# Shaping a minibinder against Max-like protein X

The target is Max-like protein X, with this sequence: QQSFLAHFIAIDYISFLVQQKKKQEDELDALRKDVMALKIMKGNYEEIVEAHQNTPTQGQNQVSDEVKFNVFRSVMDHQFQSFNQSISVASFAELSACVFSWLEEHCKPQTLRELMLGVLRQVNNQLF

The starting design is a 63-residue minibinder: MDSLERLLDELFRVLERFRKRMRERFPDLIAKNPDAEELLEVVFERIYKAWKAVIEEIDEALS

All structures and effects described here come from computation, and none has been measured in an experiment.

Step 1. Arg46Leu replaces a long, positively charged side chain in the binder's third helix with a hydrophobic one. The starting design has no reliably predicted position on the target, so Arg46 has no known partners. Computed binding goes down, and the change is dropped. The variant's position is just as uncertain, leaving no contacts to explain the loss.

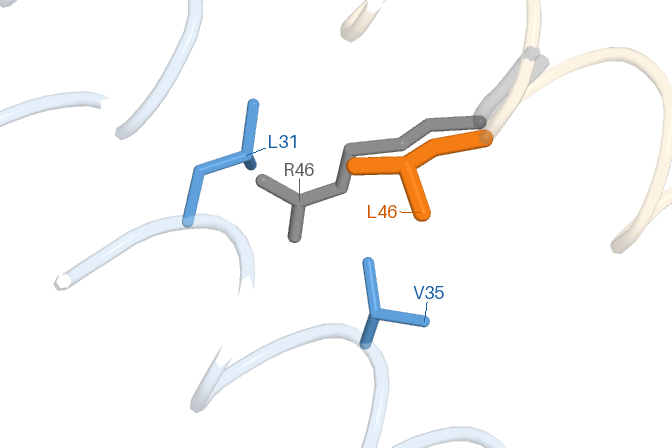
Arg46Leu near the target's Leu31 and Val35, with the old side chain overlaid in gray, the new one in orange and target residues in blue. The close-ups each come from a single predicted structure, whose polar contacts are dashed; a bond that most other predictions lack is treated as absent in the text.

Step 2. Arg25Asp reverses a charge in the binder's first helix, where the arginine's contacts are also unknown. The modelled interaction gets weaker, so Arg25 stays. Aspartate is much shorter as well as opposite in charge, and without a settled complex there is no telling which difference matters.

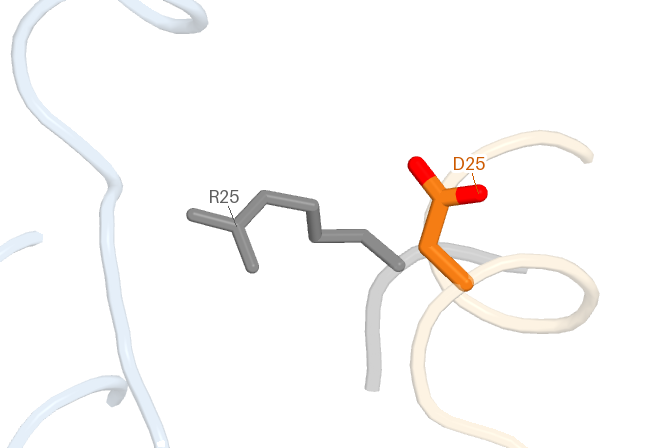
Arg25Asp, with no target residue close enough to be drawn.

Step 3. Asn33Val swaps a polar residue in a binder loop, with no established target partner, for a branched hydrophobic one. Down goes computed binding, and the change is discarded. The binder still cannot be placed with confidence. Asparagine can adopt backbone turns that valine finds awkward, so the cost may lie in the loop itself.

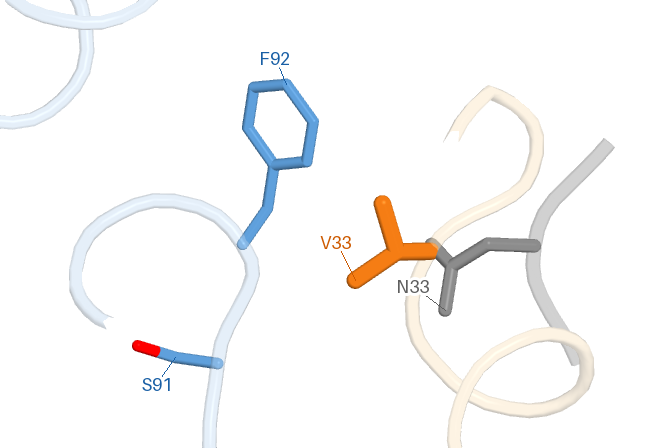
Asn33Val beside the target's Ser91 and Phe92.

Step 4. Four changes come together: Leu11Trp and Arg25Asn in the binder's first helix, and Lys49Phe and Trp51Leu in its third. None of the old residues has dependable contacts. The set weakens the modelled interaction and is left behind. It adds two aromatic side chains and removes another, along with two positive charges, but the complex remains uncertain and no single change can be blamed.

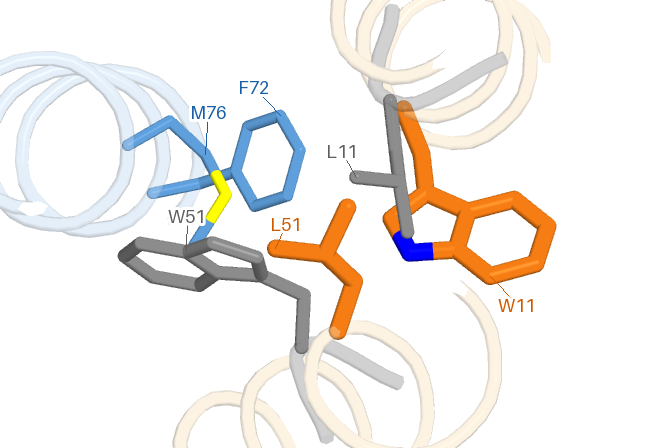
Trp51Leu and Leu11Trp with the target's Phe72 and Met76.

Step 5. Arg25Trp puts a large aromatic ring system at binder position 25, whose partners are still unresolved. Computed binding falls, and the working design remains the starting sequence. The variant offers no trustworthy contacts, though a small acidic residue and a bulky aromatic one have now each done worse here than arginine.

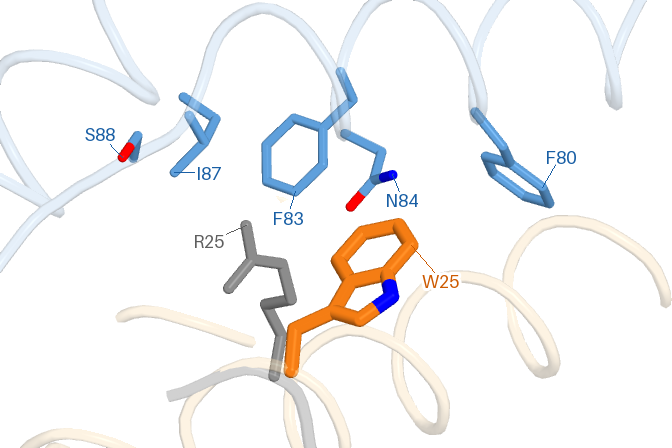
Arg25Trp among the target's Phe80, Phe83, Asn84, Ile87 and Ser88.

Step 6. Leu39Met exchanges one hydrophobic side chain for another in the binder's third helix, where the leucine has no firm place against the target. The modelled interaction holds about steady, and Leu39 is retained. Methionine is similar in size and more flexible, so a neutral result is chemically plausible, although the binder's position is no clearer.

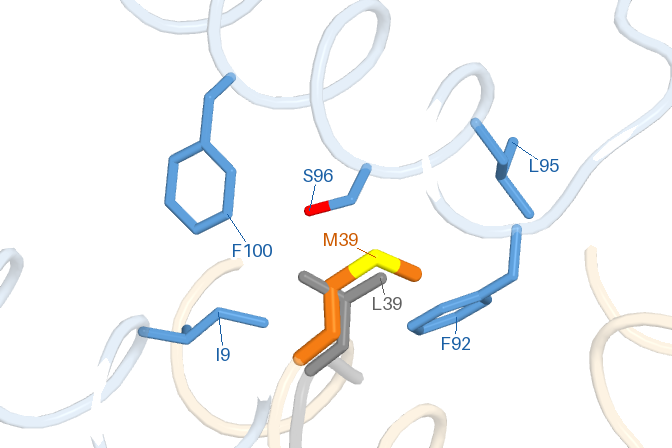
Leu39Met near the target's Phe92, Leu95, Ser96 and Phe100.

Step 7. Glu45Ser shortens a side chain in the binder's third helix and removes its negative charge. What the glutamate touches is unknown. Computed binding is essentially unchanged, and the serine is not adopted. Ser45 makes no consistent contact with the target, which suggests that this position lies outside the interface.

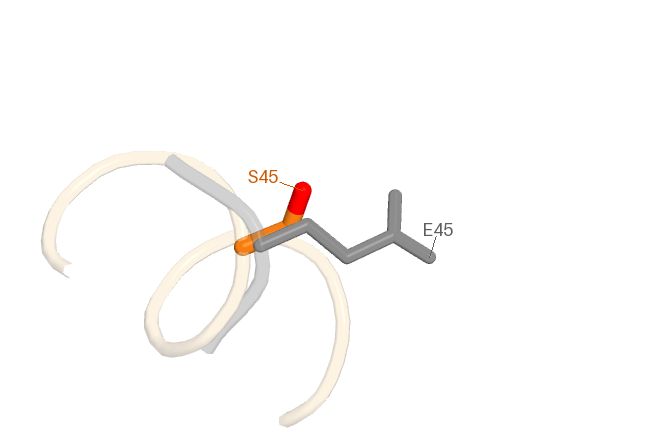
Glu45Ser, with no target residue within drawing range.

Step 8. Arg17Asp, Arg21Lys and Met22Trp alter the binder's first helix while Val54Glu alters its third, all at positions without assigned partners. Together they make the modelled interaction weaker, and none is kept. The group makes the binder more negative and changes two hydrophobic residues considerably, but with the complex unresolved, the cause cannot be traced.

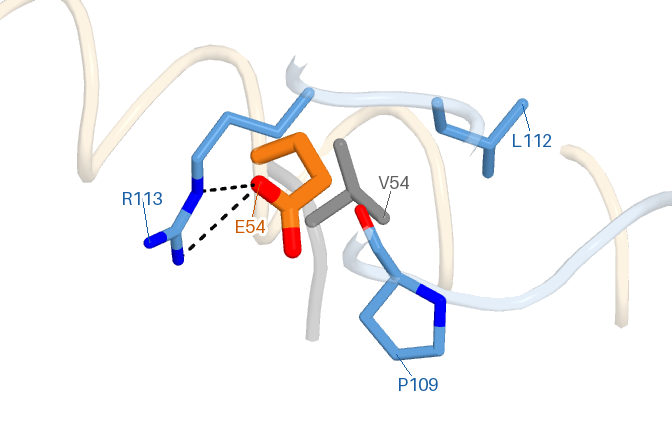
Val54Glu near the target's Pro109, Leu112 and Arg113.

Step 9. Glu10Pro places a proline in the binder's first helix, replacing a glutamate with no established contacts. Computed binding stays about level, so the working design keeps Glu10. The proline does rest against the target's Lys68, Phe69 and Phe72. A nonpolar residue may suit those aromatic rings, with the benefit perhaps offset by proline's tendency to disrupt a helix.

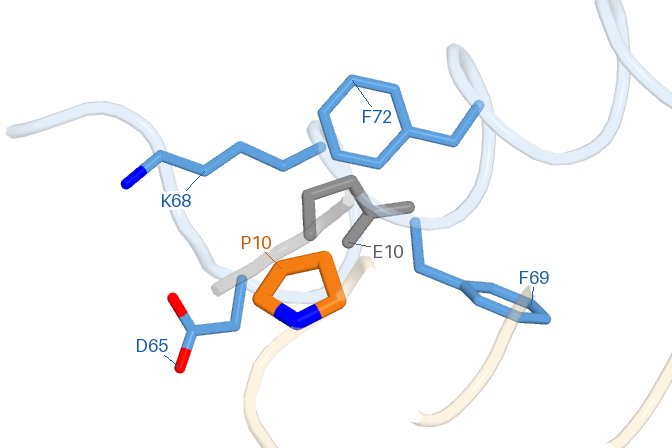
Glu10Pro with the target's Asp65, Lys68, Phe69 and Phe72.

Step 10. Val54Leu adds one carbon to a side chain in the binder's third helix, whose contacts are still undetermined. The result is a weaker modelled interaction, and the valine stays. No dependable complex shows why. Both variants that replace Val54 have fared worse, hinting that its compact shape is useful, though only this one tests the position alone.

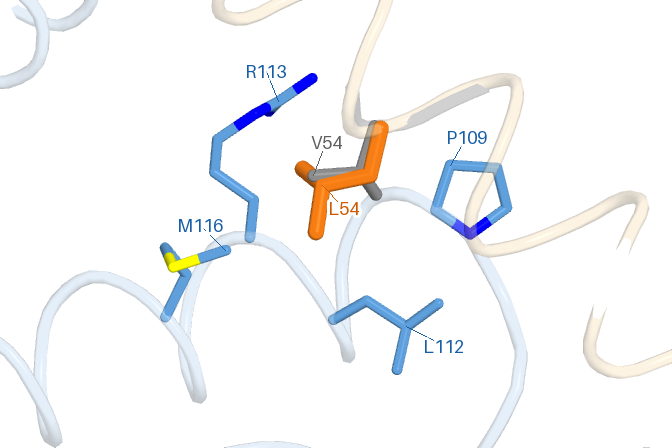
Val54Leu beside the target's Pro109, Leu112, Arg113 and Met116.

Step 11. One helical turn away, Ala50Ile replaces a methyl group that has no known partner with a bulky branched side chain. Computed binding drops, and the change is set aside. There may be little room at this position, but the binder's placement is too uncertain to show a clash.

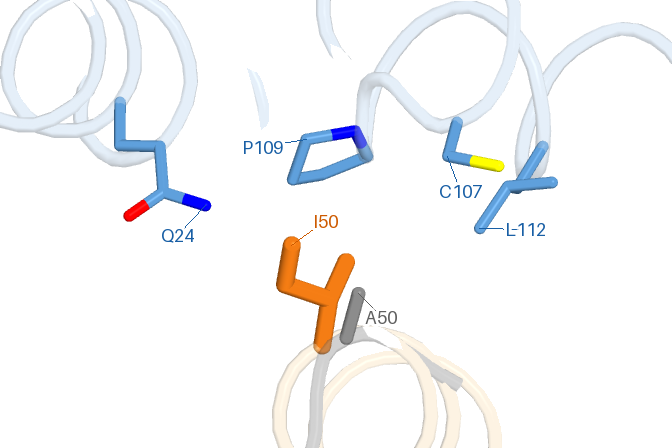
Ala50Ile near the target's Cys107, Pro109 and Leu112.

Step 12. Val14Leu lengthens a hydrophobic side chain in the binder's first helix, where the valine has no reliable contacts. The modelled interaction gets stronger, and this variant becomes the working design. The binder now has a credible position, with Leu14 nestled against the target's Phe72, Arg73 and Met76. Leucine probably reaches this largely hydrophobic patch better than valine does, and it also favors a helical backbone more. The same substitution went the other way at position 54, so the site matters as much as the chemistry.

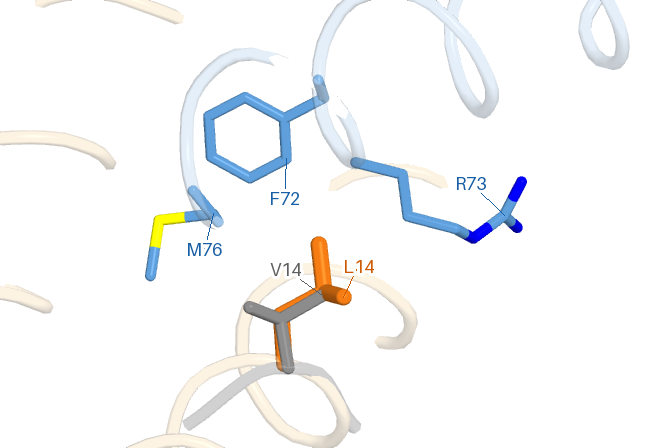
Val14Leu against the target's Phe72, Arg73 and Met76.

Step 13. Leu29Arg changes a residue in the binder's second helix that lies against the target's Ala90, Ser91 and Leu95. Computed binding goes up, and Arg29 joins Leu14 in the working design. The arginine gives up that packing and forms hydrogen bonds to the backbone of the target's Val89 and Ala90. Loops often leave carbonyl groups free, so a long hydrogen-bond donor may suit this spot better than leucine.

Other contacts adjust too. The binder's Phe18 meets the target's Met76, while binder Arg6 shifts its packing from target Phe69 to Asp65. Binder Arg25 loses a hydrogen bond to the backbone of target Ile87 and settles against Asn84, and binder Leu11 leaves target Phe72.

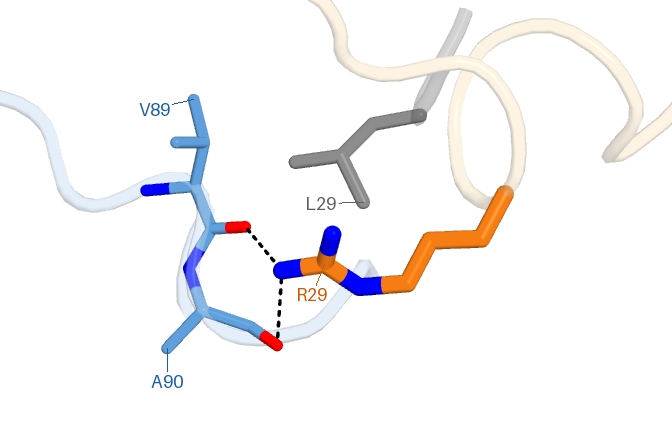
Leu29Arg beside the target's Val89 and Ala90.

Step 14. Leu7Met alters a residue in the binder's first helix that touches the target's Lys68, Phe69 and Phe72. The modelled interaction becomes much weaker, and Leu7 is kept. Methionine holds on to Phe72 alone. Nearby, binder Ser3 loses its hydrogen bond to target Lys68, and binder Arg6 no longer lies against target Asp65. Binder Arg25 gains a hydrogen bond to the backbone of target Asn84, evidently too little to compensate. Leucine's branched shape probably fills this site and steadies the start of the helix in a way that slender methionine does not.

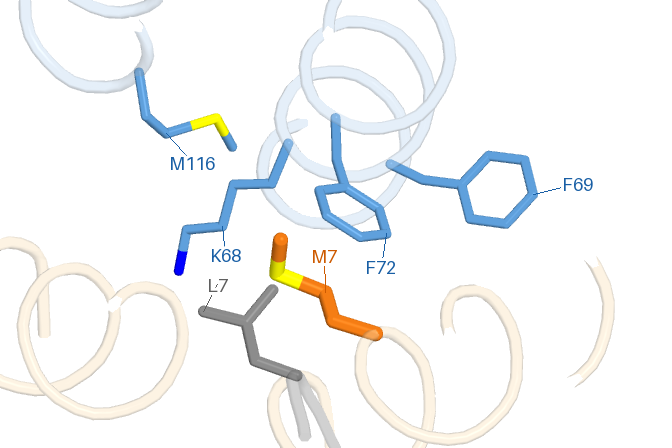
Leu7Met with the target's Lys68, Phe69, Phe72 and Met116.

Step 15. This step combines Arg21His, Asp35Val, Ala50Leu and Ile55Met. In the binder's first helix, Arg21 forms a salt bridge with the target's Asp77 and leans on Phe80. In the third, Asp35 touches the target's Phe92, Ala50 grazes its Cys107 and Leu112, and Ile55 meets its Phe72. Computed binding falls steeply, and all four changes are rejected. The binder can no longer be placed reliably. Histidine may fail to preserve the salt bridge, and leucine may crowd position 50, which would agree with Ala50Ile, but the individual effects cannot be separated.

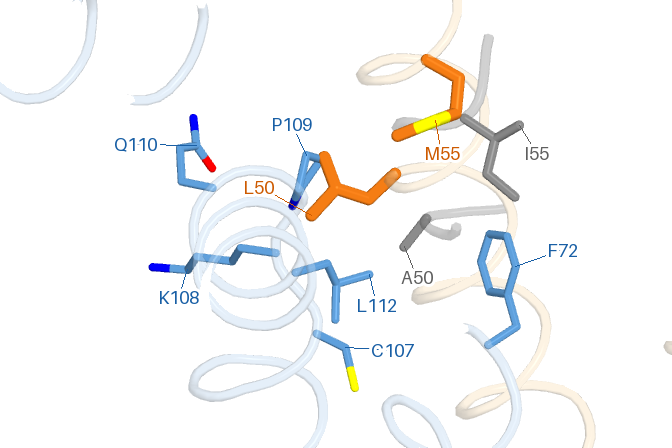
Ala50Leu and Ile55Met laid onto the earlier complex, near the target's Phe72, Cys107, Pro109 and Leu112.

Step 16. Arg25Trp returns, this time in a working design where the binder's Arg25 lies against the target's Asn84 and hydrogen bonds to it. The modelled interaction gets far weaker, and the arginine stays. Tryptophan reaches the target's Phe83, Ile87, Val89 and Leu95, an attractive hydrophobic group, but the binder shifts on the target.

At the other end of the helix, binder Ser3 loses its hydrogen bond to target Lys68. Binder Arg6 trades its packing and salt bridge with target Asp65 for contact with Phe69 and a salt bridge with Glu66, while binder Leu11 picks up target Met76. The new packing seems to cost more in overall fit than it returns. Arginine's combination of reach and hydrogen bonding may be what counts, since aspartate, tryptophan and, within a group, asparagine have all fared worse.

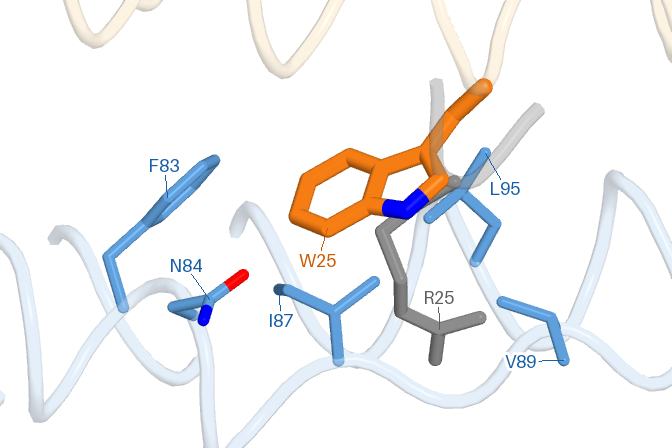
Arg25Trp among the target's Phe83, Asn84, Ile87, Val89 and Leu95.

Step 17. Glu10Met, Leu11Ala, Glu16Lys and Lys20Ser all fall in the binder's first helix. Glu10 touches the target's Phe69, while the other three have no consistent target contacts. Computed binding rises, and all four enter the working design. Met10 spreads across the target's Asp65, Lys68, Phe69 and Phe72, and Ala11 just brushes its Phe72 and Met76. Lys16 and Ser20 still have no steady partners.

Elsewhere, binder Leu14, Ala50 and Val54 gain contacts with target Phe69, Pro109 and Met116, respectively. Binder Ser3 loses its hydrogen bond to target Lys68, binder Leu7 leaves target Phe69, and binder Leu39 leaves target Ser96. Methionine plausibly covers the same patch that proline reached in step 9 without straining the helix, and the smaller Ala11 may let the surfaces sit closer. Neither is tested alone, so the credit belongs to the group.

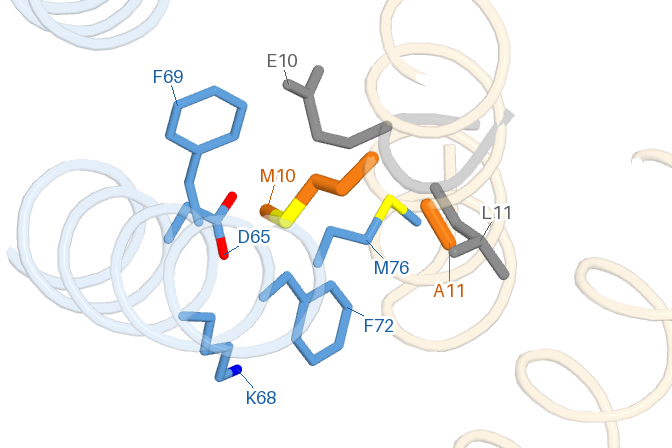
Glu10Met and Leu11Ala with the target's Asp65, Lys68, Phe69, Phe72 and Met76.

The best design of the run carries Glu10Met, Leu11Ala, Val14Leu, Glu16Lys, Lys20Ser and Leu29Arg. Its computed binding is far above the starting design's, and its interface is predicted with confidence. Its sequence is: MDSLERLLDMAFRLLKRFRSRMRERFPDRIAKNPDAEELLEVVFERIYKAWKAVIEEIDEALS

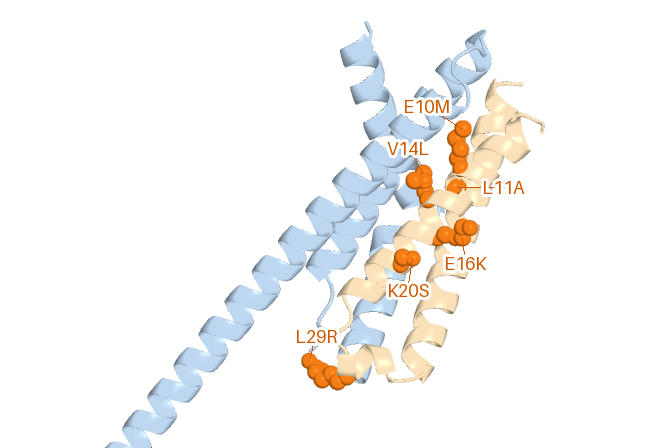
The final complex, with the target in pale blue, the binder in pale orange and the side chains that differ from the start as orange spheres.

For this target, the predictions favor a broad hydrophobic face with carefully matched side chain shapes. The target's Phe72 is a hub, touched by the binder's Leu7, Met10, Leu14, Trp51 and Ile55. Leucine is favored at positions 7 and 14, and methionine, as part of a group of changes, at 10. Binder Trp51 also covers target Val75, Met76, Leu112 and Met116 and hydrogen bonds to Gln79. Further along, binder Phe18 and Met22 meet target Phe80, while binder Ile30 and Leu39 cover target Phe92 and Leu95. Many of these contacts are seen in the model without being tested individually. Near the target's Pro109, compact Ala50 and Val54 do better than the larger residues tried.

Around that face, the predictions favor long polar side chains. Binder Arg29 bonds to the backbone of target Val89 and Ala90, and binder Arg25 hydrogen bonds to target Asn84 and pairs with Asp29. Further salt bridges join binder Arg6, Arg17, Glu24, Arg46 and Glu57 to target Asp65, Glu47, Lys39, Glu104 and Arg113, respectively. The predictions argue against replacing Arg25 or Arg46 with hydrophobic residues, adding bulk at 50 or 54, and treating methionine as a safe substitute for Leu7. Extra hydrophobic contact appears to help only where it preserves the fit of the rest of the binder.